# Fitting a nanobody to a DUF6841 protein

How does a binder grip a surface where oily side chains lie among charged and polar ones? This site on a bacterial DUF6841 domain-containing protein mixes them across a helix, strands and loops, and burying a polar group without a partner generally costs energy.

Target sequence: MQFDSSISSENAQLIKKTMDLYHKGFIEKNIDEIVTRFSYPTFLIFGNTHKSLDNEGALRNFYSGLIDTLPQDYSYSKVVKSSVKLLDEQNSIVSNIFARYKKDDSEYHRSSALYLLRKDSNEWKIIGLISYELENYIEFT

Starting nanobody: DVQLQESGGGLVQAGGSLRLSCAASGSLASMRIAGWWRQAPGKEREFVARIDELGSTDLADSVKGRFTISIDSAENTLALQMNRLKPEDTAVYYCFAFDFDLYWGQGTQVTVSS

The predicted pose of the binder on its target:
Amino acid sequence: MQFDSSISSENAQLIKKTMDLYHKGFIEKNIDEIVTRFSYPTFLIFGNTHKSLDNEGALRNFYSGLIDTLPQDYSYSKVVKSSVKLLDEQNSIVSNIFARYKKDDSEYHRSSALYLLRKDSNEWKIIGLISYELENYIEFT
Amino acid sequence: DVQLQESGGGLVQAGGSLRLSCAASGSLASMRIAGWWRQAPGKEREFVARIDELGSTDLADSVKGRFTISIDSAENTLALQMNRLKPEDTAVYYCFAFDFDLYWGQGTQVTVSS
């Protein structure tokens, strides 16, 4: 089975839109915009910690804690590397390296993350997130 | 569930030093972020210092150059070394730790007399 190149390009743009809105939500500390990028149930994995989240309430608590513990002079985040794999018409994986910066443009944090997404109607939603060791970053060919 | 307990607070003269400790029931090394907040009477809670899992530190402008944050992995304690203390540093100091959930200590009083 072979994907039409115009369909693959459209899905890549829609996936990028979801990820851009998610990252923008984090930069703006807008938890509502962050959690609307997810579909439920969703999972979060950080090292040995594994959480399955049935609703947005638990996700709001996580991002609230993360935002509350940012540096005072946090300014923005950047996706330093991004790789997308479309598995089929309904499923995709995004592999990112992101970095966080202070107001003086100094980088203070860098991490690798995998996002599992599913398409619902014309919108891609995050249903899984794995944060892991930077040196083990996965890039799709 | 992680429990946090502060110690080392007390009364100190201006210009003096004090070292706060925060003991944790779970591994601080496995926390994503740990740190200190403070609250003076009648004032809002104020960020003091944080340290992340990579050892990167961030301190409030009002304490930079005077305070140092560190983790002692062997004793599983978070420390705040406070030098050249000022009356404005008088507050209840709370330690916190964040992994997936945010945990807070009960607080320890620091009083700096002139």

Every structure and outcome here is computed, not measured. Numbering runs sequentially along each chain, not by an antibody scheme. Each round modifies the baseline, the best design so far.

## The CDR loops against the helix and its neighbours

Round 1. Is predicted binding for I33L+F100D better, worse or tied with the baseline?

Result: Far worse. Binder I33 originally touches target T69, while F100 lies against target L44, K51, L53 and F62. The variant has no reliable placement. Aspartate plausibly suits that oily patch poorly, but either substitution could be responsible.

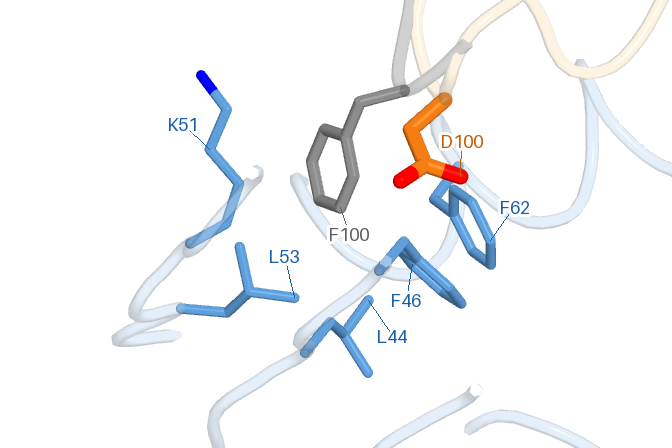
F100D overlaid on the earlier pose near target L44, L53 and F62, with the old side chain gray, the new orange and target residues blue. Only one of the repeated predictions is pictured each time, with dashes for its possible hydrogen bonds; the description keeps to bonds found in a majority of the models.

Round 2. True or false: F100L+L102F and the baseline are predicted to bind about equally?

Result: False; the variant is far worse. In CDR3, F100 loses its ring while L102, which only grazes target D68 and T69, gains one. No dependable pose emerges to separate their effects.

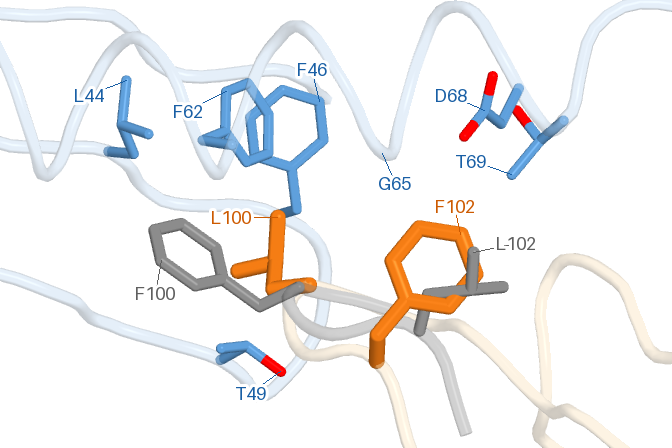
F100L+L102F near target L44, F62, D68 and T69.

Round 3. Where does D58N rank in predicted binding?

Result: Far below the baseline. In CDR2, D58 touches target P71, hydrogen-bonds to the Q72 backbone and forms a salt bridge with K102, despite like-charged D73 nearby. Neutral asparagine may forfeit the bridge without compensation, though its pose is uncertain.

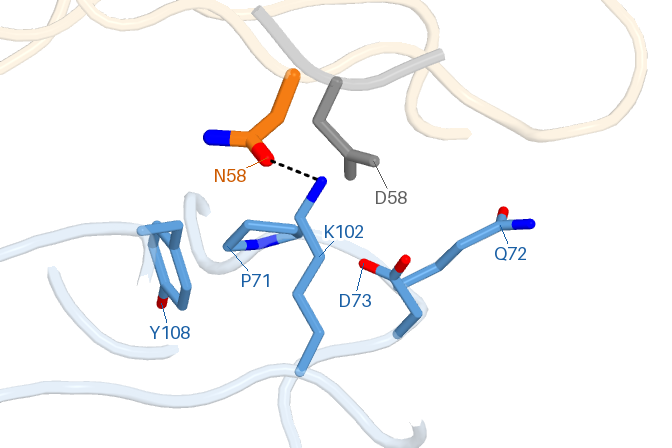
D58N near target P71, Q72, D73 and K102.

Round 4. Better, worse or tie: what is predicted for I33L alone?

Result: Far worse. The baseline rests this CDR1 isoleucine on target T69; the variant finds no convincing pose. Leucine differs only in branching, so shape probably matters here.

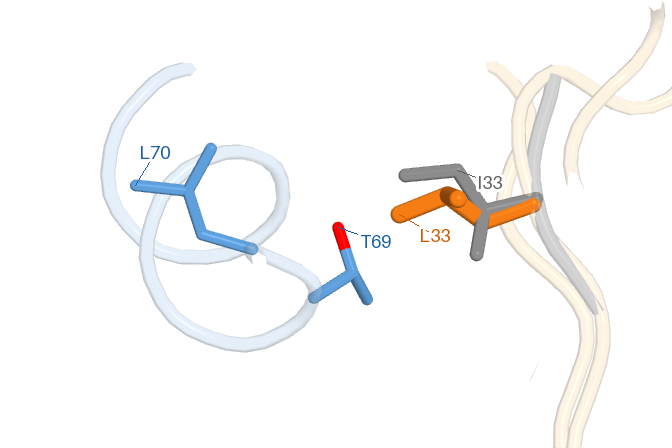
I33L overlaid on the earlier pose near target T69 and L70.

Round 5. Is it true that R50I+F100R roughly matches the baseline's modelled binding?

Result: No, it is far worse. In CDR2, R50 lies along target T69, L70 and P71 and hydrogen-bonds to the T69 backbone. Isoleucine's side chain cannot make that bond, and F100R brings charge beside target K51. Either could explain the unsettled pose.

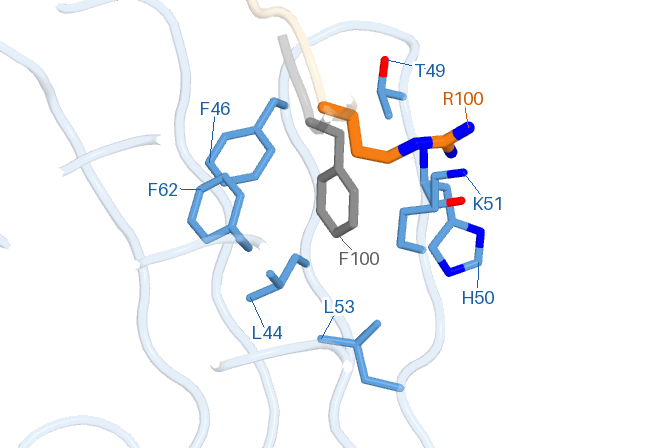
F100R overlaid on the earlier pose near target L44, K51 and F62.

Round 6. How does R50K rank for expected binding?

Result: Far below the baseline, with no trustworthy pose. Lysine keeps the charge, which suggests that arginine's reach and hydrogen-bonding geometry matter around target T69.

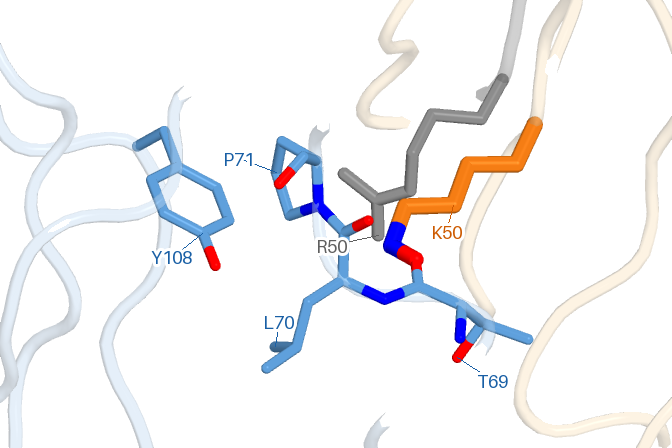
R50K near target T69, L70 and P71.

Round 7. Which label fits D58Y's predicted binding: better, worse or tie?

Result: Far better, making it the baseline. Tyrosine gives up the salt bridge but packs against target P71, K102 and Y108 and hydrogen-bonds to D73. That extra surface may supply what asparagine cannot. The pose also shifts: binder R50 trades its bond to target T69 for one to H109, binder F47 moves from target Q72 to P71, and binder L54 reaches target E133.

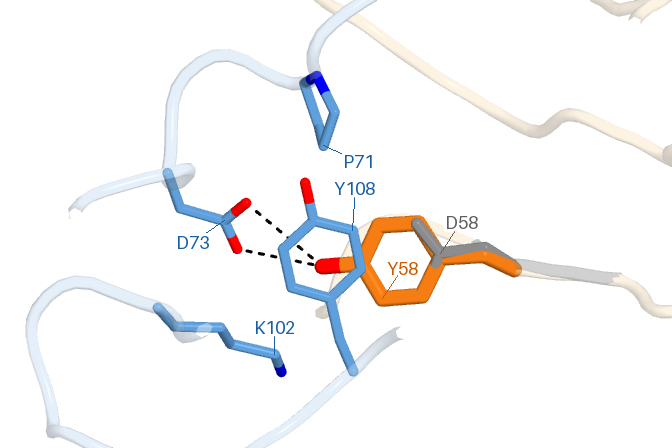
D58Y near target P71, D73, K102 and Y108, with the old binder overlaid on the new pose.

## CDR1 and CDR3 around target F46 and F62

Round 8. True or false: F100L leaves computed binding about unchanged?

Result: False; it is far worse. In the shifted pose, binder F100 spans target L44, F46, T49, H50, K51 and F62. Leucine reaches only K51, L53 and F62, apparently too small to cover the strands as the ring does.

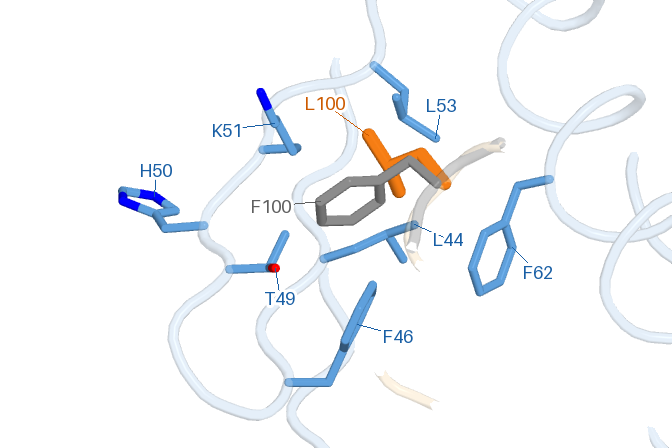
F100L near target L44, F46, K51 and F62.

Round 9. Where should R32K stand in predicted binding?

Result: Far below the baseline. Both side chains touch target F46 from CDR1. Elsewhere, binder F100 loses target H50 and binder D101 loses its hydrogen bond to target N61, so the cost may be indirect.

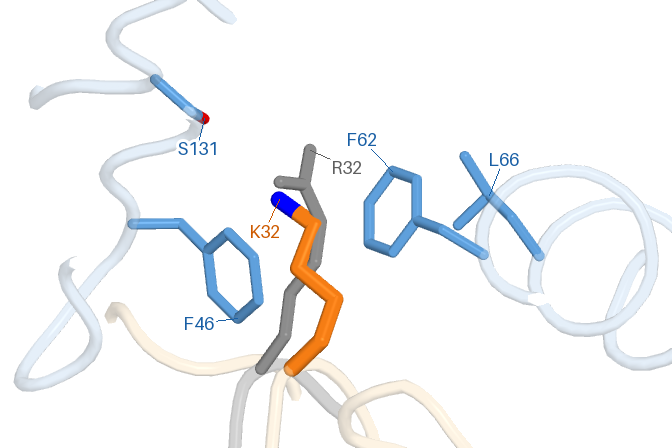
R32K near target F46, F62 and S131.

Round 10. Does D101N make modelled binding better, worse or the same?

Result: Far worse. Either CDR3 residue hydrogen-bonds to target N61. Binder F100 slips off target F46 and binder R50 approaches like-charged target R100, but the contacts do not clearly explain so large a drop.

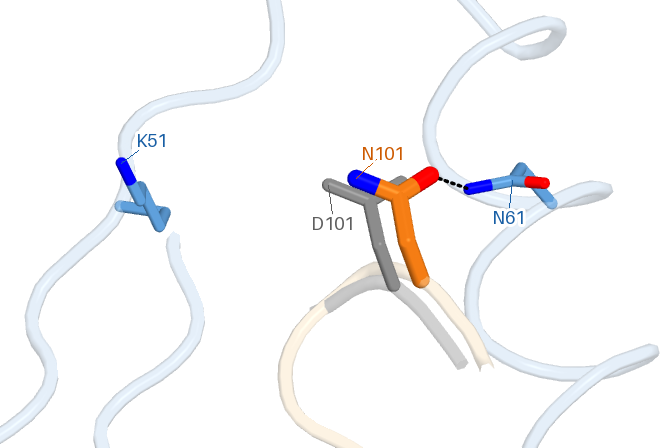
D101N near target K51 and N61.

Round 11. Suppose R32L+F100L is claimed to tie the baseline. Does the prediction agree?

Result: No, it is far worse. Binder L32 keeps target F46 and adds F62. Binder L100 gains target L53 and a backbone hydrogen bond with N61 but loses L44, T49 and H50, while binder Y58 loses its bond to target D73. Round 8 suggests that removing the ring could suffice.

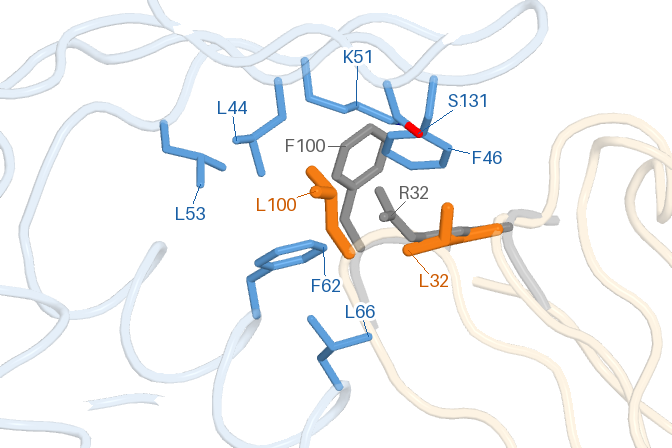
R32L+F100L near target F46, K51, L53 and F62.

## CDR3 along the helix

Round 12. How does F98L rank in computed binding?

Result: Above the baseline, and it is carried forward. Phenylalanine contacts target F62, G65, L66 and T69; leucine keeps only G65 and L66. Binder W37 now meets target T69, and binder S30 gains a backbone hydrogen bond with target T49. A smaller side chain may let its neighbours settle closer.

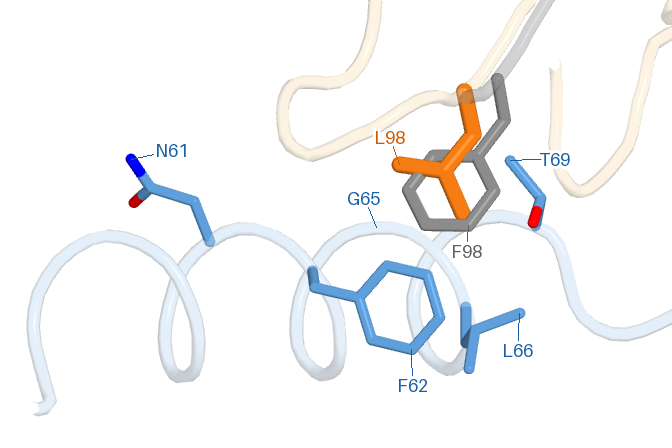
F98L near target F62, G65, L66 and T69.

Round 13. Better, worse or tie for the expected binding of F100A+L102K?

Result: Far worse, with no credible placement. Alanine removes the ring covering the target's strands, while lysine puts charge where binder L102 rests on target G65 and T69. Both may contribute.

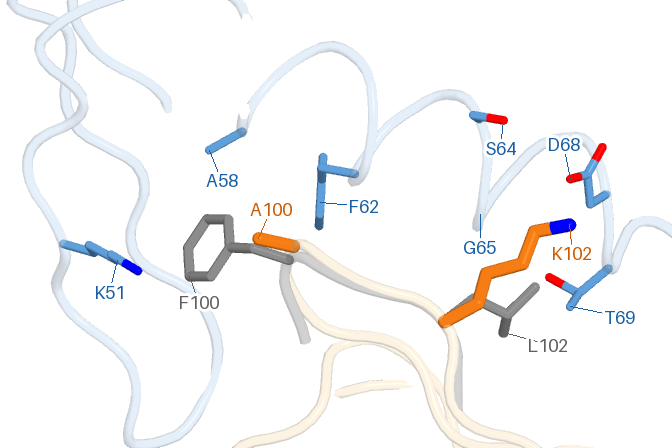
F100A+L102K overlaid on the earlier pose near target K51, F62, G65 and T69.

## CDR2 and CDR1 near target S131

Round 14. True or false: L54F and the baseline have about equal predicted affinity?

Result: False; L54F is better and becomes the baseline. Leucine touches target Y132 and E133, and phenylalanine adds S131, perhaps helping through its broader surface. Meanwhile binder F100 regains target H50 but stops packing against L53 and F62.

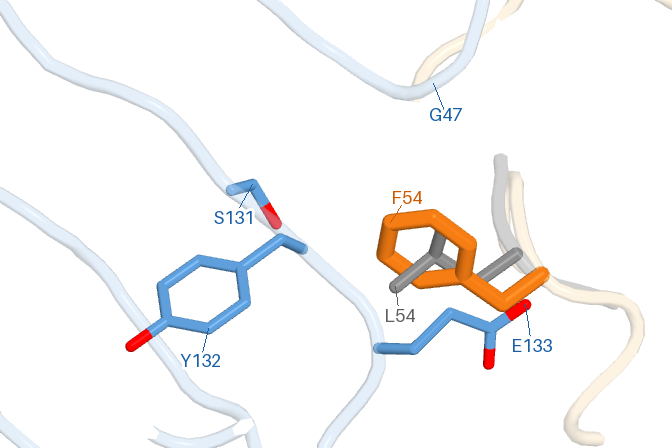
L54F near target S131, Y132 and E133.

Round 15. Where does S30N+R32K rank in modelled binding?

Result: Above the baseline, and both substitutions stay. Binder N30 touches target T49, as serine does. Binder K32 keeps target F46 and F62, adds a hydrogen bond to S131 and avoids arginine's closeness to target R100. Binder A29 also gains a backbone-to-backbone bond with target N48. Since R32K alone fares badly in round 9, its effect seems to depend on N30 or the intervening substitutions, and neither change earns sole credit.

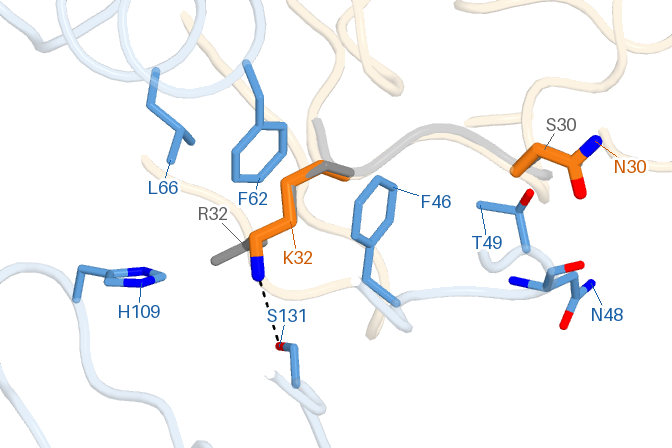
S30N+R32K near target F46, N48, T49 and S131.

## The whole interface

The best design is S30N+R32K+L54F+D58Y+F98L, with a confidently modelled interface and far better predicted binding than the start.

Final sequence: DVQLQESGGGLVQAGGSLRLSCAASGSLANMKIAGWWRQAPGKEREFVARIDEFGSTYLADSVKGRFTISIDSAENTLALQMNRLKPEDTAVYYCFALDFDLYWGQGTQVTVSS

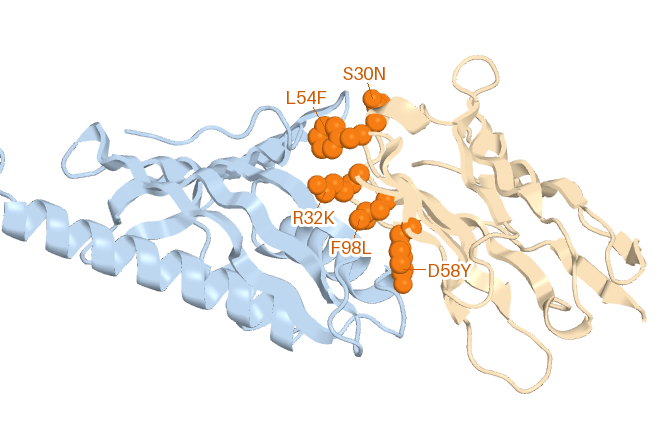
The final complex, with the target pale blue, the binder pale orange and side chains that differ from the start as orange spheres.

What, then, does this target want? The predictions favor aromatic rings at binder position 100, across the strands around target L44 and F46; at 58, where tyrosine meets target P71, K102 and Y108 and bonds to D73; and at 54, beside target Y132 and E133. Against the helix at target G65 and L66, they prefer the smaller leucine at binder position 98.

They also favor keeping the binder's branched I33, long basic R50 and acidic D101, with K32 supported only alongside N30 in the later design. They argue against replacing binder F100 with a smaller or charged residue, and against assuming that a conservative substitution is harmless.